Client: One tyrosine on a target strand is touched by both a strand and the helix of my 63-residue minibinder. The target is the transposase InsH N-terminal domain-containing protein from Bordetella genomosp. 13.

Target sequence: MTVEDLQDRFLEIAEIAARQEVWVEGRDGRPAYLMVSHSALQQRIAPMLRTIPADHPLAAVRRHIDAVVDPQLLGDIGQTRDEISVRDADAMLRLVAFRALVLQILYSFRTQRCLAEDVAYNLLFRWFYGDQYLLYVPPCAAEIEATLAELKDEVDVGNLLLGAIAVAERAMSPDAAHFTIHGELVAQWCPPH

Starting binder: MLEIILESLDDDADTLEVNFLDLSGRVRASVVVPRDPDDTPETRRQKVADAFREALRAREAAA

Co-folded model of the target and the binder:
């Protein structure tokens, strides 16, 4: 199986991959890719998704970010949402970095490093980063911090952040405080004038 | 270097995904096709195949 075969016959090869691993050779004849069926992964994710409370305030915040914020972070102005999304590592880092900043603010983590330690054990936070991070290795604090620094120069992160916080506040139950807003960090990202 | 391609083509799922992972388990690229009420399972899978071809070409060109 070659990379050209994979480009030309992906669905056929994916059907083979459902039964056995498929080795794909590069132009030099050495292994370039190992293709594996993901159906078992979906079966593993489904139970984890059921542990996320459907009415948790973070669910509303994530829906807002997915629909309103992500397109601006990806720079896909003018593209329709029914188009296929191809996301490289840098694109995925931008999406996760914003979500990490939101969590740091909503839960008053002093640093991204403190948050990253909690993400290692917290299915709710991993899910908030994206479904794939229930199983895959999330970005580290240093990568998130570097990405946020770049985003600050390219996108009005403060405005996007205020929108996400407003959704979080509207989603909170009057009888239960889910969040402790990190006011100093909000002020850092949303300076007056 | 060797990468892992994980394909998730369950027609009942809200999204179809193909993920390129490095050997440490980090996602290096992703093709994501959401549910569209106008799609059949066949057109939806074809969307994945078309996007995968483009993603694979981009990754091979960068290598």
């Amino acid at each position: 199986m070659t990379v050209e075969d994979l480009q030309d016959r992906f669905l056929e090869i994916a059907e083979i991959a459902a039964r056995q691993e498929v080795w794909v050779e590069g132009r030099d004849g050495r292994p370039a890719y190992l293709m594996v069926s993901h159906s078992a992964l979906q079966q593993r994710i489904a139970p984890m998704l059921r542990t996320i409370p459907a009415d948790h305030p973070l669910a509303a915040v994530r829906r807002h970010i997915d629909a309103v914020v992500d397109p601006q972070l990806l720079g896909d102005i003018g593209q329709t949402r029914d188009e296929i999304s191809v996301r490289d590592a840098d694109a995925m880092l931008r999406l996760v970095a914003f979500r990490a900043l939101v969590l740091q603010i909503l839960y008053s983590f002093r640093t991204q490093r403190c948050l990253a330690e909690d993400v290692a054990y917290n299915l709710l936070f991993r899910w908030f980063y994206g479904d794939q991070y229930l199983l895959y290795v999330p970005p580290c604090a240093a990568e998130i911090e570097a990405t946020l620094a770049e985003l600050k120069d390219e996108v009005d992160v403060g405005n996007l952040l205020l929108g996400a916080i407003a959704v979080a506040e509207r989603a909170m139950s009057p009888d239960a405080a889910h969040f402790t807003i990190h006011g100093e960090l909000v002020a850092q990202w949303c300076p007056p004038h | 270097m060797l990468e892992i391609i994980l394909e998730s083509l369950d027609d009942d799922a809200d999204t179809l995904e193909v993920n390129f992972l490095d050997l440490s388990g980090r996602v290096r690229a992703s093709v994501v096709v959401p549910r569209d009420p106008d799609d059949t399972p066949e057109t939806r899978r074809q969307k994945v195949a078309d996007a995968f071809r483009e993603a694979l070409r981009a990754r091979e060109a960068a290598a």

Consultant: That is the target's Y33. The binder's first and third strands pair with target strands around L34 and R87, while its helix lies against the target's F10. All structures and binding verdicts here are computed, not measured.

Client: How does binding shift, if at all, with E7F/S8N?

Consultant: It is predicted to shift upward. On the binder's first strand, F7 keeps glutamate's backbone hydrogen bonds and also reaches the target's A14 and A17, a nonpolar patch that plausibly prefers a ring to a charge. N8 still touches target H38 but loses serine's hydrogen bond to Q42. This candidate becomes the parent sequence, the best so far, on which the next is built.

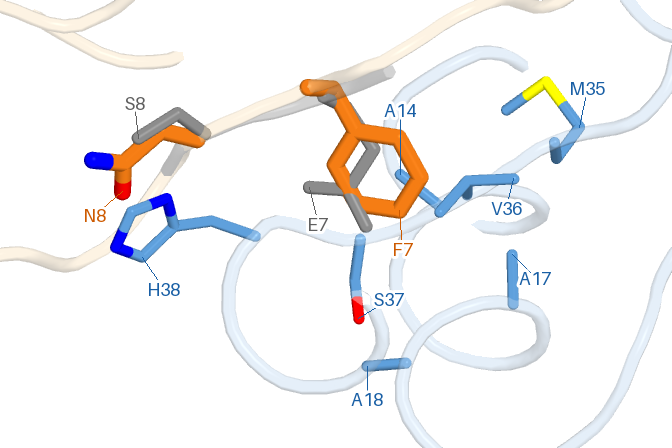
E7F/S8N near target A14, A17, M35 and H38, with old side chains gray, new ones orange and target residues blue. These views use one predicted model apiece and draw its polar contacts as dashes; the discussion ignores those that don't recur across predictions.

Client: Explain what L2F/V18L/L23G/V27P does to binding.

Consultant: It enhances predicted binding, and all four carry forward. F2 stays against the target's W23, trading P31 and Y33 for L34; pairing aromatic rings may help. L18 and P27 retain target F10 and M92 respectively. Position 23 has no lasting contact either way, but neighboring S24 now meets target V137. No substitution can be credited alone.

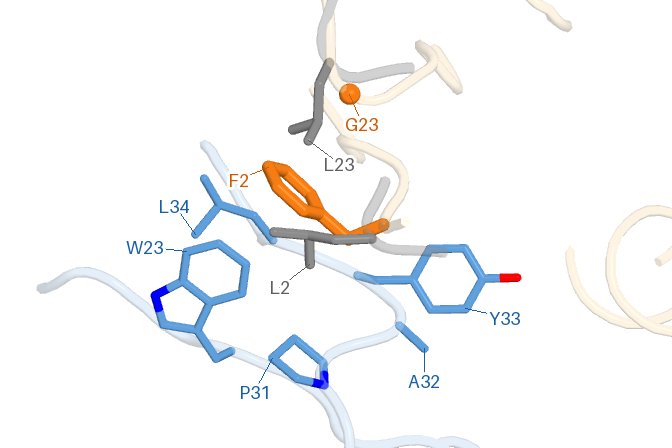
L2F and L23G, with target W23, A32 and L34.

Client: True or false: L16D/A29M would outperform the parent sequence.

Consultant: True, in the predictions, so both stay. On the third strand, A29 only grazes the target, whereas M29 rests against its V86, as V31 now does too. Methionine's nonpolar reach is the likelier explanation, since position 16 makes no stable contact before or after.

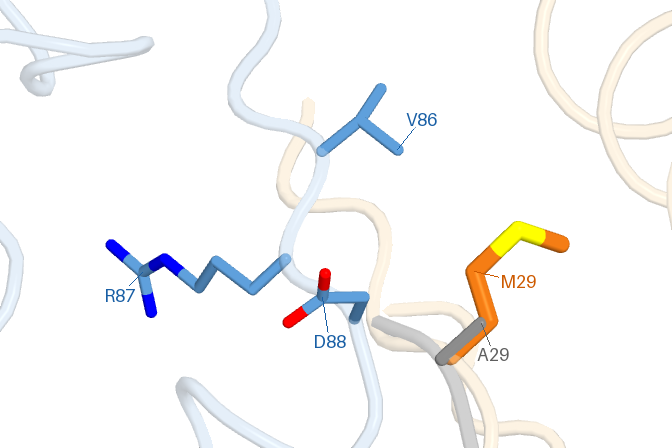
A29M beside target V86, R87 and D88.

Client: Say whether F2W/R26D/M29L/E60D raises binding.

Consultant: It doesn't; predicted binding falls sharply, and the parent sequence stands. D26 replaces a salt bridge to the target's E143 with like charges, and the shorter D60 loses target V3 and the hydrogen bond to Y33. These look costlier than W2, which adds target P31, or L29, which keeps V86.

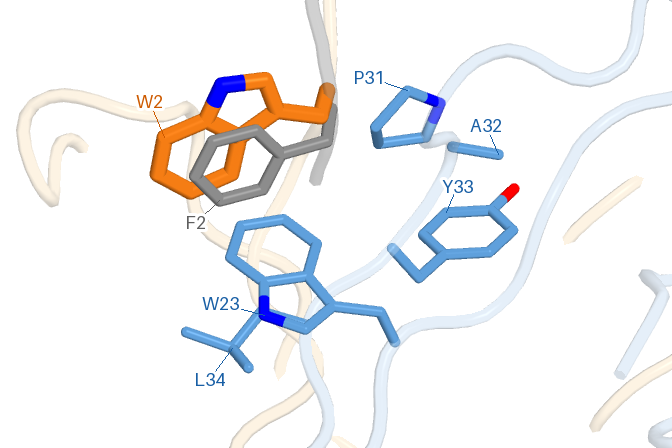
F2W beside target W23, P31 and L34.

Client: Is E3V/L9D/L18V/M29Q worse at binding than the parent sequence?

Consultant: Yes, far worse as modelled. V3 preserves the strand pairing and Q29 still meets target V86. However, D9 leaves the target's F10 to hydrogen-bond with S37 and S39, and the smaller V18 loses F10 too. The new polar contacts apparently cannot replace greasy cover for that ring.

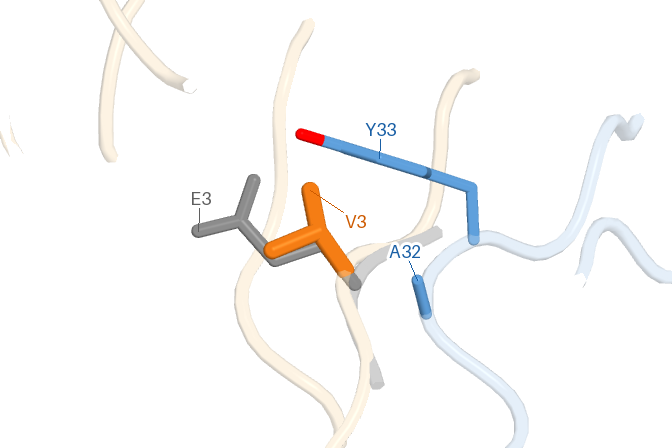
E3V beside target A32 and Y33.

Client: Describe how L21I/R53M binds compared with the parent sequence.

Consultant: It is expected to bind much more weakly. I21 keeps target Y136, and helix residue M53 sits closer against target Q7 than arginine does. The binder's S24 loses target V137, though G25 takes over the backbone bond, and L56 loses target L6. These modest changes hardly explain the drop.

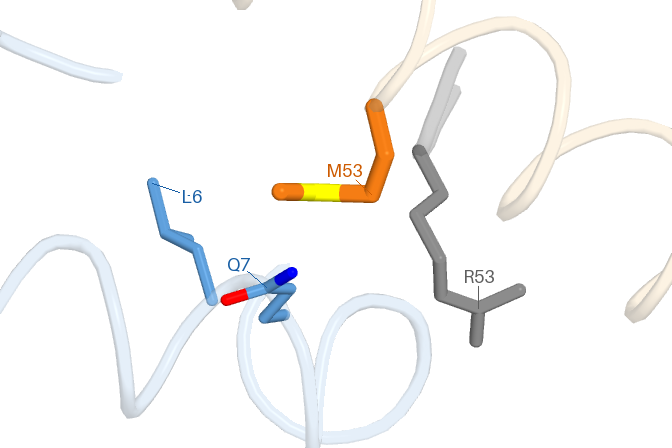
R53M beside target L6 and Q7.

Client: How does binding shift with R26A/F52Y/L56F/E60Q?

Consultant: The prediction shifts steeply downward. A26 cannot form the salt bridge to target E143, and Q60 loses target V3 and Y33. In the helix, Y52 adds target Q7 while F56 loses target L6. Removing both charged anchors may be responsible, though the bulkier helix residues could contribute.

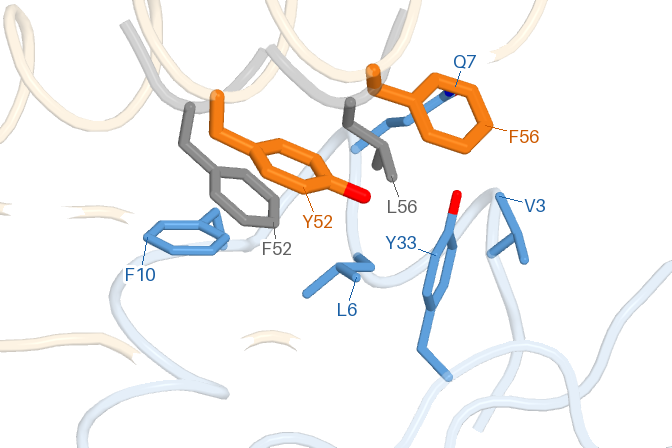
L56F and F52Y against target V3, L6, Q7, F10 and Y33.

Client: What does F7V/M29G do?

Consultant: It impairs computed binding. V7 keeps its backbone bonds but loses target A17 and V36, while G29 has no side chain to offer target V86. This supports the value of large nonpolar residues here, without separating the two.

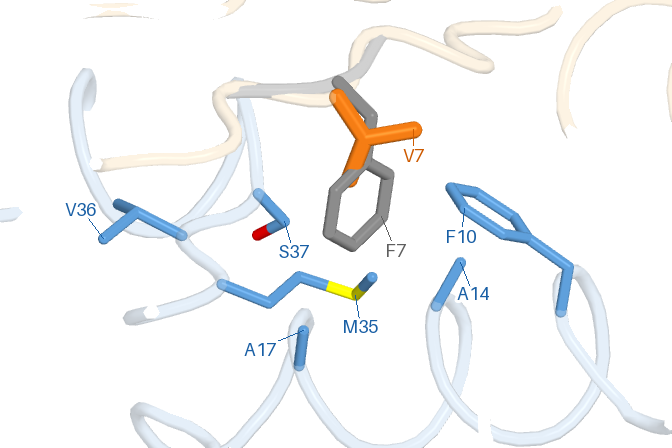
F7V near target A14, A17, M35 and V36.

Client: True or false: F52P/R59K would outperform the parent sequence.

Consultant: False, it is predicted to underperform badly. P52 retains target F10 but loses L6, and proline, lacking a backbone NH, probably disturbs the binder's helix. K59 merely brushes target Y33, as arginine does.

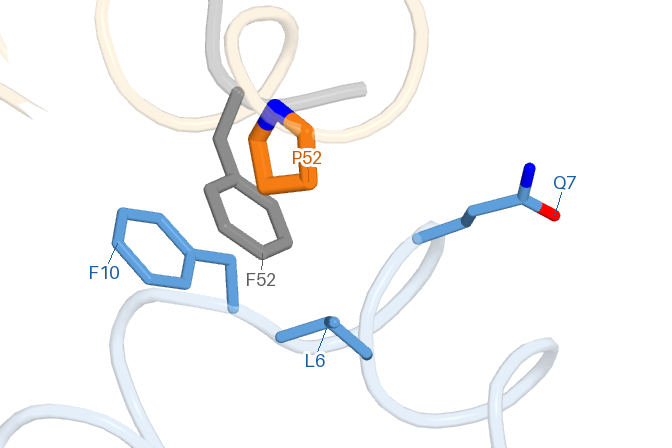
F52P beside target L6, Q7 and F10.

Client: Does N8E/P34E raise binding?

Consultant: It doesn't; it lowers predicted binding. E8 still touches target H38. At the third strand's end, E34 gains a backbone bond to target E83 but gives up proline's contacts with D82 and I84. An acid probably suits this acidic loop poorly, even though binder K47 gains a salt bridge to E83.

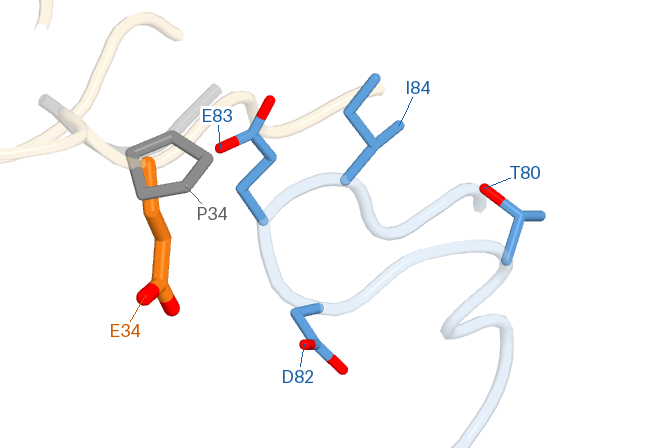
P34E beside target D82, E83 and I84.

Client: Is V32A/V48E worse than the parent sequence?

Consultant: Yes, the modelled binding is worse. A32 keeps its backbone bond to target S85, while helix residue E48 trades target F10 for L11. Binder L9 also loses F10, suggesting that charge is unwelcome in this hydrophobic cluster.

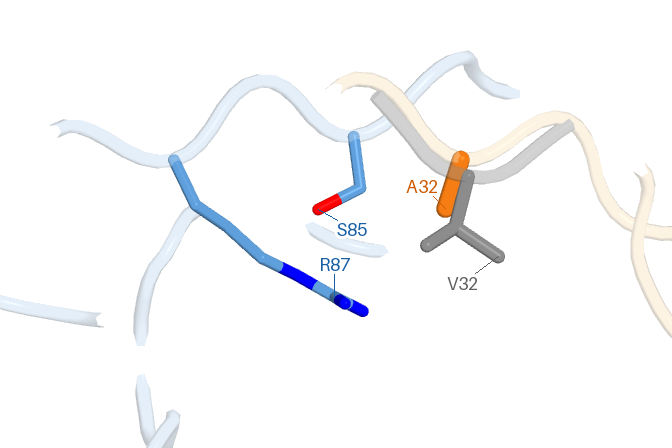
V32A beside target S85 and R87.

Client: How does N8D/V32A compare?

Consultant: It is expected to bind more weakly. D8 keeps target H38 and A32 keeps S85, but binder P34 slips off target D82 and I84. Alanine favors strands less than valine does and may loosen this end, although V32A never appears alone.

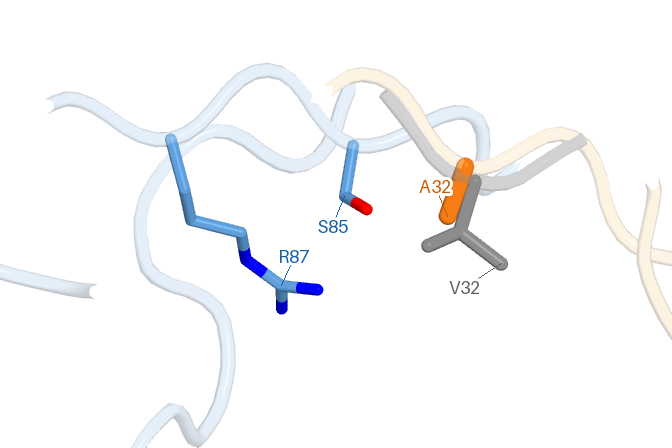
V32A with target S85 and R87.

Client: Which way does binding shift with E3D/L6I/V31I/F52V?

Consultant: Far downward, by prediction. D3 maintains the strand pairing, but I6 loses target V36, I31 loses target V86, and V52 loses target L6. These last three remain hydrophobic, so shape and reach seem to matter too.

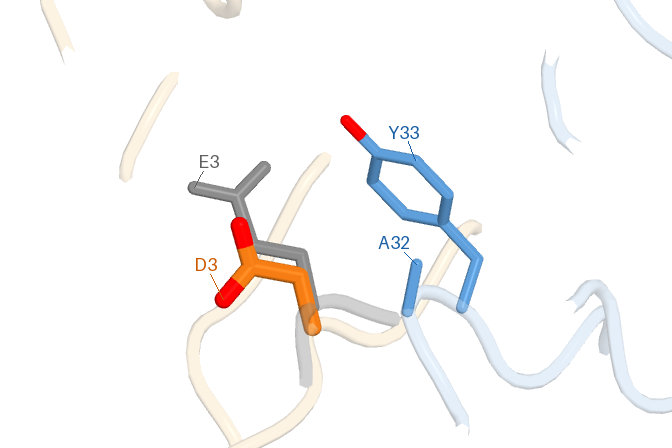
E3D beside target A32 and Y33.

Client: Explain what G25N/M29I does.

Consultant: It severely impairs predicted binding. Branched I29 only skims target V86. N25 loses glycine's light contacts around target Y136, while binder L21 loses Y136 and S24 its backbone bond to target V137. The loop may need glycine's flexibility.

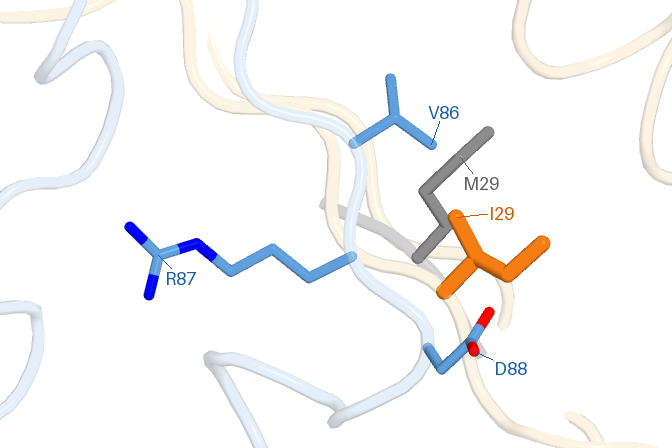
M29I beside target V86, R87 and D88.

Client: True or false: L21F/P27V/F52L/E60G would outperform the parent sequence.

Consultant: False, it falls far short in the predictions. F21 moves from target Y136 to Q132, G60 loses target V3 and Y33, and binder S24 loses target V137. V27 and L52 keep their predecessors' partners, so the shifted loop and missing glutamate are the likelier causes.

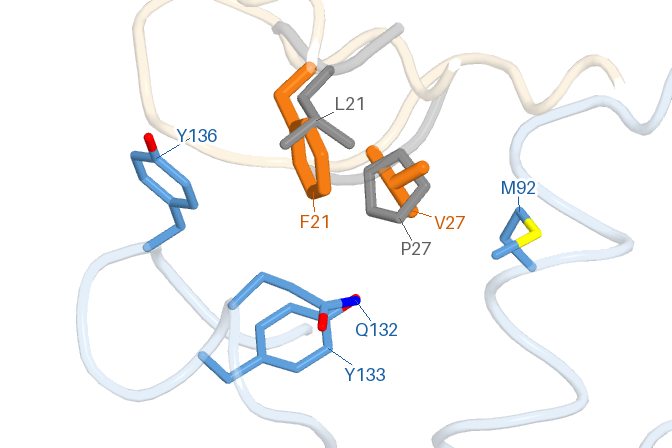
P27V and L21F near target M92, Q132, Y133 and Y136.

Client: Which design is best overall?

Consultant: The one carrying L2F/E7F/S8N/L16D/V18L/L23G/V27P/A29M. It is predicted to bind far better than the start, with a confidently modelled interface.

Final binder: MFEIILFNLDDDADTDELNFLDGSGRPRMSVVVPRDPDDTPETRRQKVADAFREALRAREAAA

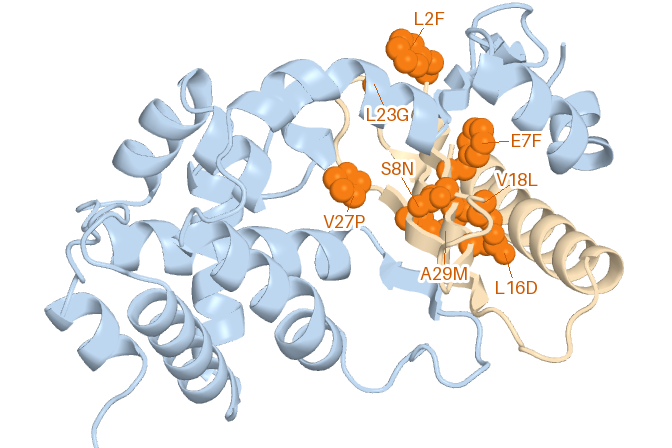
The final complex, with the target pale blue, the binder pale orange and side chains that differ from the start as orange spheres.

Client: What does this target want from a binder?

Consultant: The predictions favor two paired strands: binder residues 3, 5 and 7 bonding to the target backbone from A32 to H38, and 28, 30 and 32 from S85 to A89. Around them, they favor phenylalanine at 2 against target W23 and at 7 against A14 and A17, with methionine at 29 against V86. Binder L9, L18, V48 and F52 cover the target's F10, and L56 meets its V3, L6 and Y33. Binder R26 and E60 supply polar anchors to target E143 and Y33, while L21 and S24 hold target Y136 and V137.

The predictions disfavor acids facing the target's F10, E143 or acidic loop, proline within the binder's helix, smaller side chains at 7, 52 or 60, and replacing G25 or M29. Because every substitution comes with others, each single-position preference remains an inference.